Scientist: How does a nanobody grip a surface of acidic side chains and exposed backbone, groups that water already satisfies? That is the problem posed by this site on a CxxH/CxxC protein from Halomonas.

The target sequence, possibly one domain of the protein, is: MRPITLDLDPQGRRILSCACGTIEIARANDWQEFTIEALDHDLARVTCDRCDRQARLGLDVEPSPSPQPTW

The starting nanobody is: QVQLVESGGALVQPGGSLRLSCAASGFISGIKVMRWYRQAPGKEREWVAGINLVRDTTSYEDSVKGRFTISRDDARNTVYLQMNSLKPEDTAVYYCAAPVRIRGRPGLDTTYWGQGTQVTVSS

Predicted starting complex, target first:
């Protein structure tokens, strides 16, 4: 069992839930309670900002058209 | 752009104490959490502790609970890791890390890392 899970509601909105009880429905593909880091184009490391539990989740994370400023 | 600088690592005997500092500079208004990691020789980097700067809450990996305490000094943009009752197993390079939301990419973060500070606990 992963400490953080991803679900979709009937409207296709993403829902992240942490074992600590934190639940968030994304707005405009944005998160207030979670850190999202791309590992690959459809794999992310997700961290709960309240308890620091972490999981690798299948999230469709598209790369930036202009990567970090140093690039 | 964010720079993180750790300091305070040293050689200490078992049972001793150290306080590590993580000073942040640059675009720091976007930092919502600060985390400590460590990496021992031949091992993978592992999470140690975190502080949520928005909620003012802390969390700890089980093996350090009761021995390590994370705290903050907002005036100095610095987070501390107080390490008490140090054991040889705590020997590692300690890194602080701060995720920052990527500008123009909602819901994606990049993590800035410090250079690390060496903690050696040796009998």

Colleague: All structures and outcomes here are computed predictions, untested by experiment. Numbering runs sequentially along each chain, without an antibody scheme. The target offers a strand from Phe34 to Ala38 and loops bearing Asp30, Glu33, Asp49 and Asp52. At the start, the binder's CDR3 loop lies against that strand, while CDR1 and CDR2 meet the loop from Asp49 to Asp52. Each candidate is built from and compared with the reference, the best design so far.

Scientist: What happens with Gly50Asn, Arg105Tyr and Leu108Val in the binder?

Colleague: The combination is predicted to be damaging. In the reference, binder Gly50 grazes target Asp52, Arg105 rests on target Pro63, and Leu108 covers target Ile36 and Val61. The candidate has no reliable pose. Valine may be too short for that hydrophobic patch, but any of the swaps could be responsible.

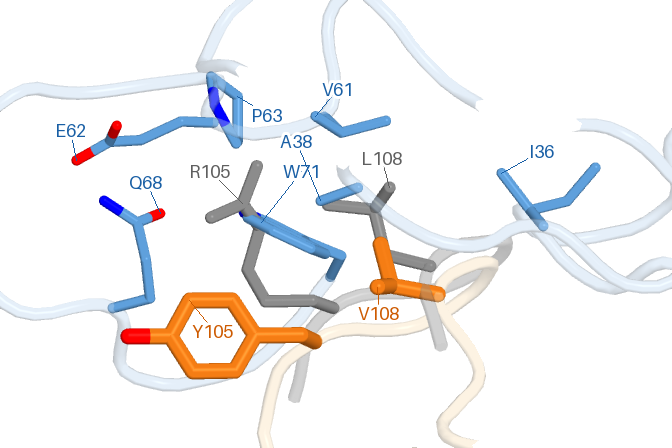
Arg105Tyr and Leu108Val, with old side chains gray, new ones orange, and target residues including Ile36, Val61 and Pro63 blue. These views use one predicted model apiece and draw its polar contacts as dashes; the text follows the consensus of the predictions, so the two can differ.

Scientist: And Val54Ile with Ser59Asn, in CDR2?

Colleague: That candidate is superior by the score and becomes the reference. Neither residue at binder position 54 makes steady contact. Asn59 keeps serine's packing against target Cys51 and its hydrogen bond to Asp52, but bonds to the backbone of Arg50 instead of Cys51. The longer amide may fit this loop better, though the swaps are not separated.

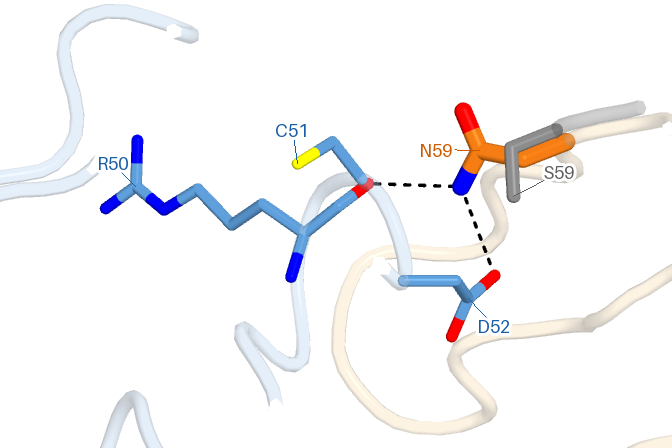
Ser59Asn beside target Arg50, Cys51 and Asp52.

Scientist: What about Asp109Phe and Thr110Ser, in CDR3?

Colleague: The candidate is predicted to bind far worse. Binder Asp109 lies against target Thr35 and hydrogen-bonds to the Ile36 backbone through both its own backbone and its side chain, while binder Thr110 bonds to target Gln68. Phenylalanine cannot make a side-chain hydrogen bond, but without a trustworthy pose the cause stays open.

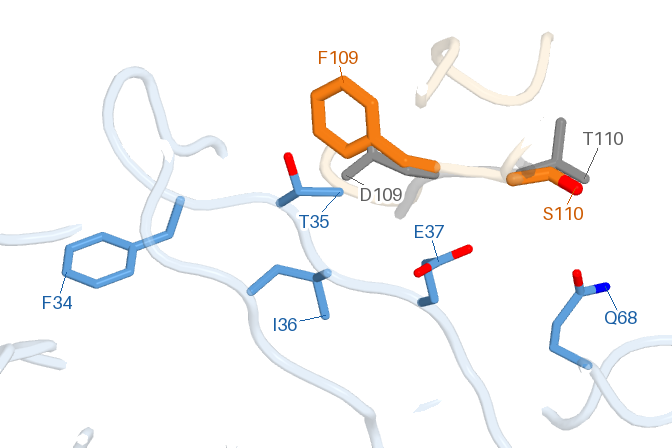
Asp109Phe and Thr110Ser near target Thr35, Ile36 and Gln68.

Scientist: How does Asp109Gln fare alone?

Colleague: It is predicted to be severely damaging, and the binder can no longer be placed with confidence. Glutamine is polar, but longer and uncharged, so it may fail to reproduce aspartate's fit against target Thr35 and Ile36. Polarity alone appears insufficient here.

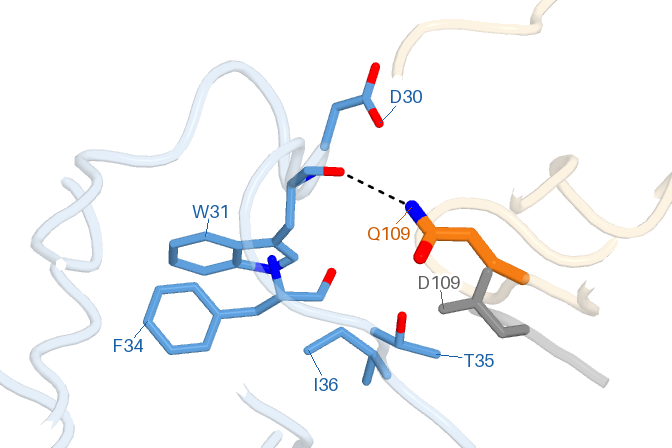
Asp109Gln with target Asp30, Thr35 and Ile36.

Scientist: What does Val33His do in CDR1?

Colleague: It is inferior by the score. Histidine sits against target Asp49 as valine does, but the neighbouring binder Lys32 loses its salt bridge to that aspartate. The larger ring may disturb the charge pair, so a swap can keep its own contact and still cost a neighbour's.

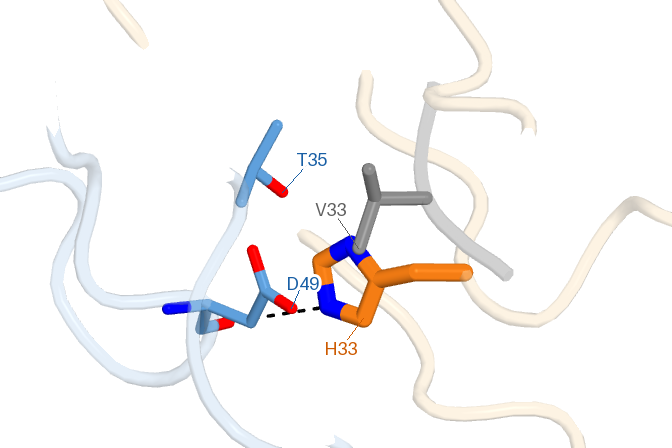
Val33His next to target Thr35 and Asp49.

Scientist: Suppose Asn59Ser is paired with Asp109Ser?

Colleague: Predicted binding is worse. Binder Ser59 returns to its original bond with the target Cys51 backbone. Ser109 keeps the backbone pairing with target Ile36 but loses the side-chain bond and the packing against Thr35. Binder Thr111 gains a backbone hydrogen bond to target Glu37, apparently too little to compensate.

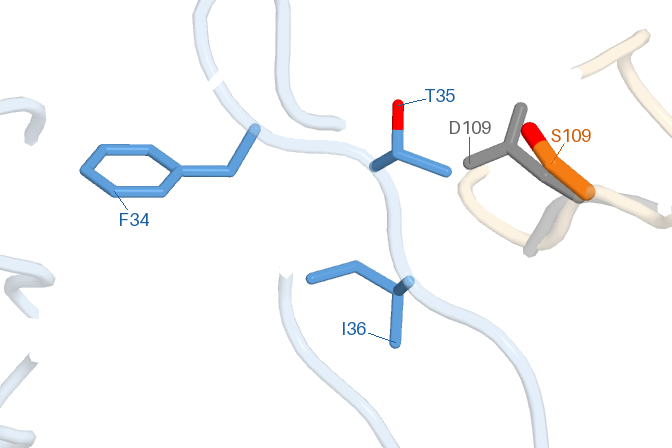
Asp109Ser alongside target Phe34, Thr35 and Ile36.

Scientist: And Lys32Ser?

Colleague: That swap is far inferior by the score. Binder Lys32 bonds to the target Phe34 backbone and forms a salt bridge with Asp49. No dependable pose emerges for serine, which is short and neutral and presumably cannot serve both partners.

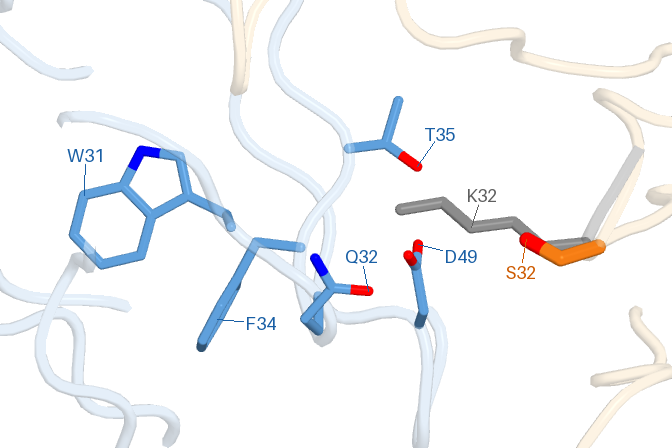
Lys32Ser laid onto the reference pose, near target Phe34 and Asp49.

Scientist: What comes of Lys32Tyr, Gly50Tyr and Asn59Leu together?

Colleague: They are predicted to be highly damaging, and the new contacts are uncertain. Tyrosine at binder position 32 removes the charge facing target Asp49, tyrosine at 50 adds bulk near target Asp52, and leucine at 59 cannot make asparagine's hydrogen bonds. Each is a plausible cost.

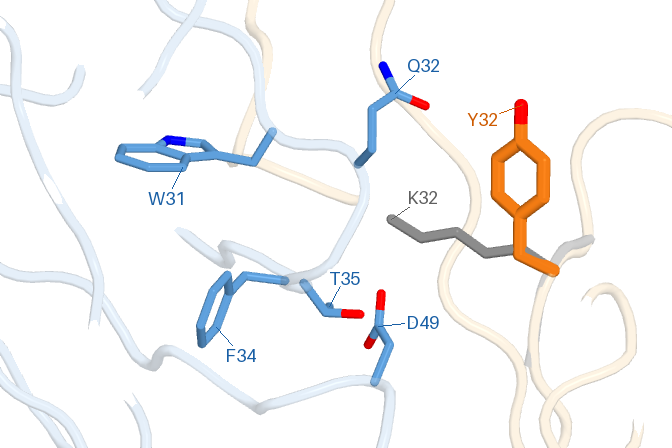
Lys32Tyr overlaid on the reference pose, with target Phe34, Thr35 and Asp49.

Scientist: How about Arg35His, Asn52Asp and Asp109Asn?

Colleague: This candidate is predicted to bind much worse, with no credible pose. In the reference, binder Arg35 forms salt bridges with target Asp49 and Asp52, and Asn52 bonds to the Asp49 backbone. A mostly neutral histidine and a new carboxylate probably suit that acidic loop poorly. The simultaneous change opposite target Ile36 prevents assigning blame.

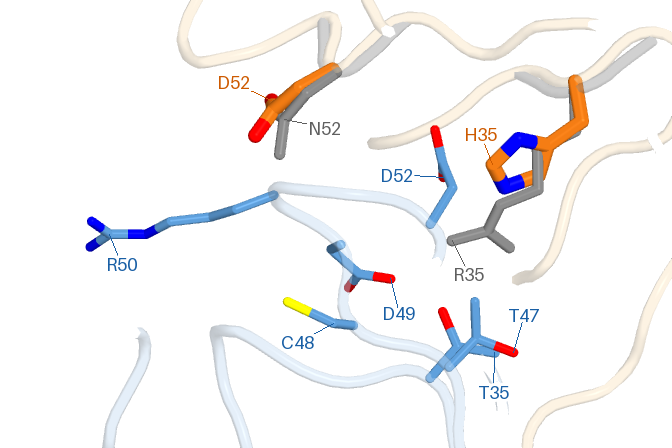
Arg35His and Asn52Asp laid onto the reference pose, by target Thr47, Asp49 and Asp52.

Scientist: What is the result of Asn59Thr with Pro106Leu?

Colleague: By the score, it is inferior. Binder Thr59 retains the contacts with target Cys51 and Asp52 but loses the bond to the Arg50 backbone, perhaps for lack of reach. Binder position 106 only brushes the target around Asn29 either way, although replacing proline could also loosen CDR3.

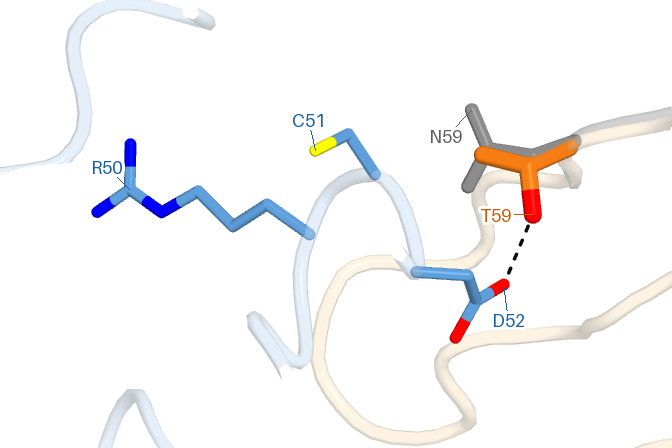
Asn59Thr beside target Arg50, Cys51 and Asp52.

Scientist: And Asp109Ala by itself?

Colleague: It is predicted to be damaging. As with serine, the backbone pairing with target Ile36 survives and binder Thr111 gains a backbone bond to target Glu37. Aspartate's side-chain bond and its packing against target Thr35 disappear, which suggests that the side chain adds something beyond the backbone pairing.

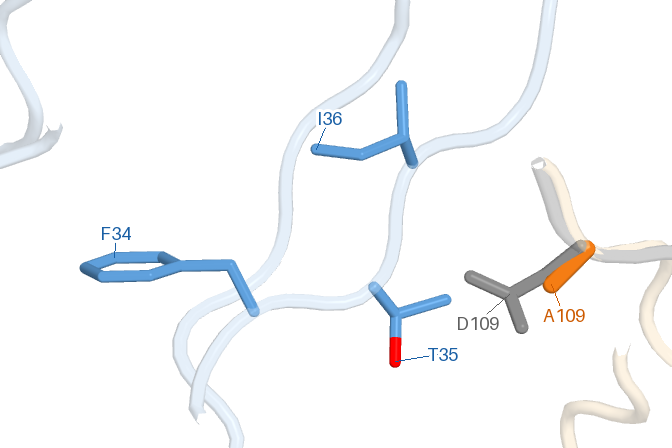
Asp109Ala opposite target Phe34, Thr35 and Ile36.

Scientist: Where do Arg105Val and Asp109Met lead?

Colleague: To much worse predicted binding. In the current reference, binder Arg105 bonds to the target Glu62 backbone, and Asp109 to that of Ile36. Neither hydrophobic side chain is suited to replacing those bonds, though the pose is too uncertain to show what happens.

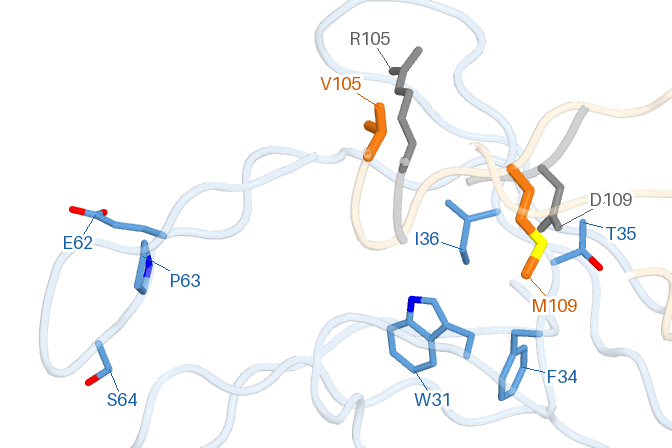
Asp109Met and Arg105Val near target Thr35, Ile36, Glu62 and Pro63.

Scientist: What about Arg105Leu on its own?

Colleague: The candidate is inferior by the score. The hydrogen bond to the target Glu62 backbone goes, and leucine finds no lasting contact. Arginine's long reach and positive, hydrogen-donating tip probably suit this edge of the site.

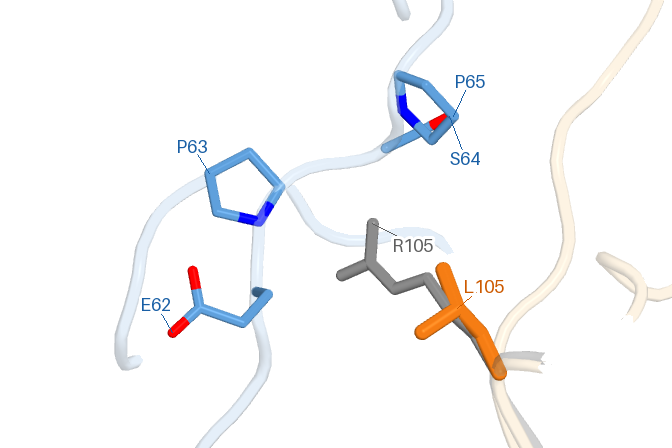
Arg105Leu by target Glu62, Pro63, Ser64 and Pro65.

Scientist: How do Asn59Glu and Pro99His compare with the reference?

Colleague: They are far inferior by the score and yield no convincing pose. Glutamate would put negative charge beside target Asp52, where binder Asn59 makes a hydrogen bond. Histidine would add bulk where binder Pro99 meets target Thr35. Repulsion, crowding or both could be at work.

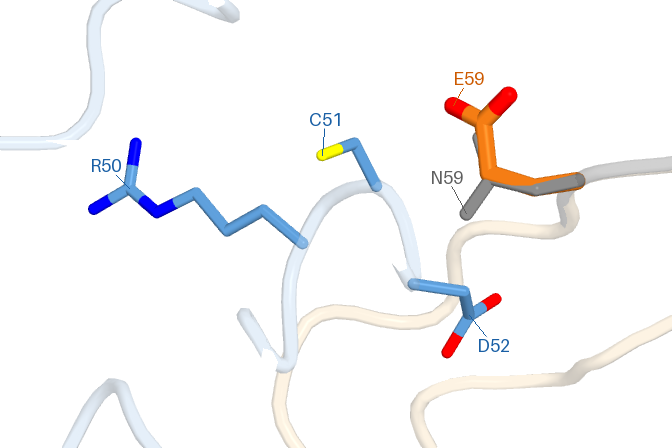
Asn59Glu superposed on the reference pose, with target Arg50, Cys51 and Asp52.

Scientist: And Pro99Asp?

Colleague: It is predicted to be very damaging. Proline offers target Thr35 a small nonpolar surface, whereas aspartate would bring a charge that is costly to bury, near target Asp49. That explanation is an inference, since the candidate has no reliable placement.

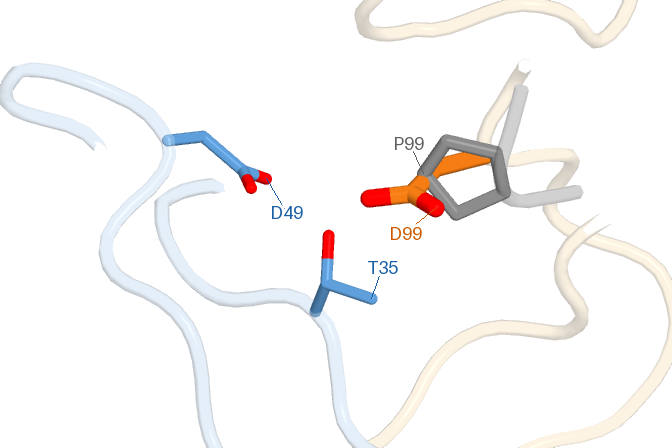
Pro99Asp laid onto the reference pose, near target Thr35 and Asp49.

Scientist: And Pro99Ala?

Colleague: This swap is predicted to be advantageous and joins the reference. Alanine still rests against target Thr35, while contacts around it rearrange. New hydrogen bonds link binder Lys32 to the target Trp31 backbone, Arg35 to target Thr35, and Tyr37 to target Asp52. Lost are Lys32's salt bridge and Asn52's hydrogen bond with target Asp49, and Arg35's packing against target Thr47. A small nonpolar residue without proline's ring may let the interface settle differently.

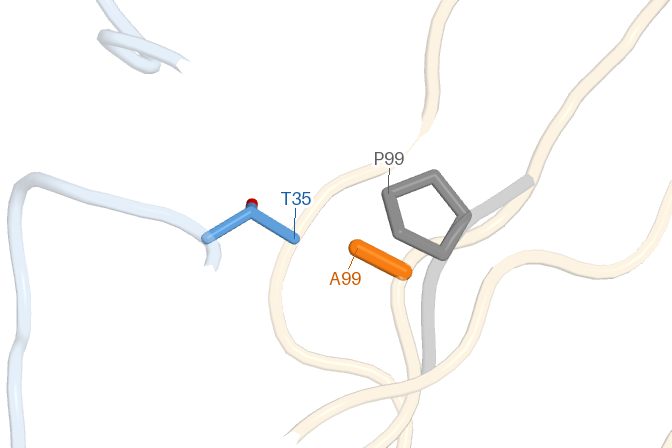
Pro99Ala against target Thr35.

Scientist: What happens with Gly107Pro and Asp109Asn?

Colleague: The pair is predicted to bind worse, and the pose shifts. Binder Pro107 trades glycine's backbone bond with target Asn29 for packing along Ala28 to Asp30. Asn109 contacts target Asn29 and bonds to the backbones of Trp31, Phe34 and Ile36, but loses the backbone-to-backbone pairing with Ile36. Binder Lys32 regains target Asp49, Arg35 exchanges target Thr35 for Thr47, and Tyr37 lets go of target Asp52. The new contacts seem not to repay those displaced.

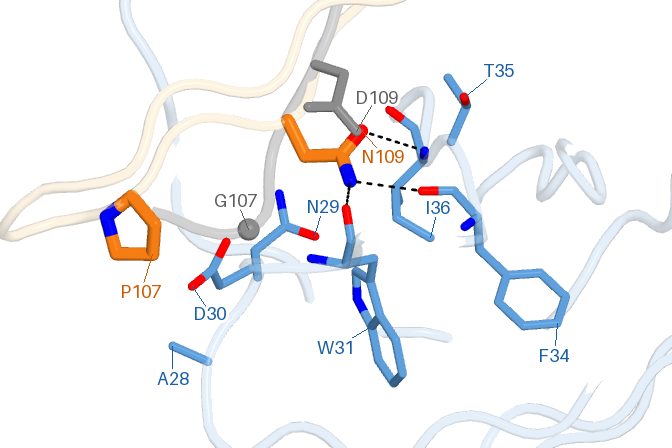
Asp109Asn and Gly107Pro among target Asn29, Asp30, Trp31, Phe34 and Ile36.

Scientist: How about Arg35Lys, Asn52Met and Asp109Tyr?

Colleague: The candidate is superior by the score and becomes the reference. Binder Lys35 keeps the salt bridge to target Asp52 but not arginine's links to Asp49 and Thr35, which binder Lys32 takes up. Met52 exchanges a bond to the target Gln32 backbone for packing against Glu33 and Asp49. Tyr109 loses aspartate's side-chain bond but preserves the backbone pairing with target Ile36, lies against Thr35 and Asp30, and hydrogen-bonds to Asp30. Binder Ile54, Arg55 and Ala99 lose some packing. Tyrosine's hydroxyl may help explain the contrast with phenylalanine, but the accompanying swaps differ, so no single change earns the credit.

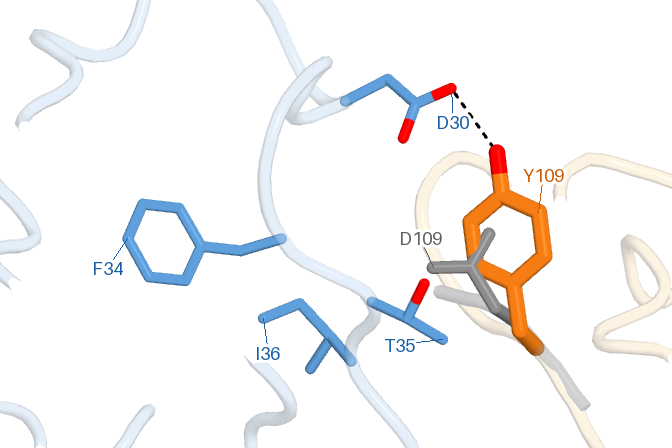
Asp109Tyr with target Asp30, Phe34, Thr35 and Ile36.

Scientist: Which design is best overall?

Colleague: That one, carrying Arg35Lys, Asn52Met, Val54Ile, Ser59Asn, Pro99Ala and Asp109Tyr. It is far superior to the start by the score, and its interface is predicted with confidence.

Its sequence is: QVQLVESGGALVQPGGSLRLSCAASGFISGIKVMKWYRQAPGKEREWVAGIMLIRDTTNYEDSVKGRFTISRDDARNTVYLQMNSLKPEDTAVYYCAAAVRIRGRPGLYTTYWGQGTQVTVSS

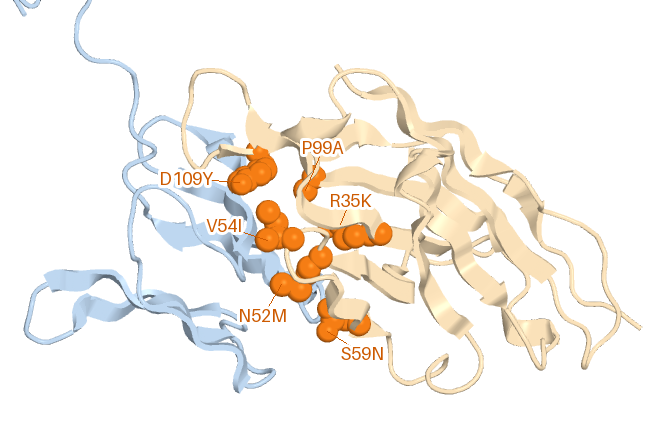
The whole final complex, with the target pale blue, the binder pale orange, and side chains that differ from the start as orange spheres.

Scientist: So what does this target want from a binder?

Colleague: The predictions favor long, positive side chains at binder positions 32 and 35, facing target Asp49 and Asp52, with Lys32 the most directly supported. Around them they favor compact Val33, small nonpolar Ala99 and, less certainly, Met52 and Asn59. Framework Tyr37 and Trp47 also meet target Asp52, and binder Arg55 pairs with target Glu33.

Along the strand, the favored design pairs the backbone of binder position 109 with target Ile36, sets Leu108 against target Ile36 and Val61, and bonds Thr111 to target Glu37. Position 109 is selective: aspartate serves, as does tyrosine alongside its companion swaps, each combining that pairing with packing and a side-chain hydrogen bond. Arginine is preferred to leucine at 105.

The predictions argue against removing the binder's positive charges near the acidic loop, adding carboxylates or bulky rings beside it, and gaining contacts at the expense of the backbone pairing with the strand.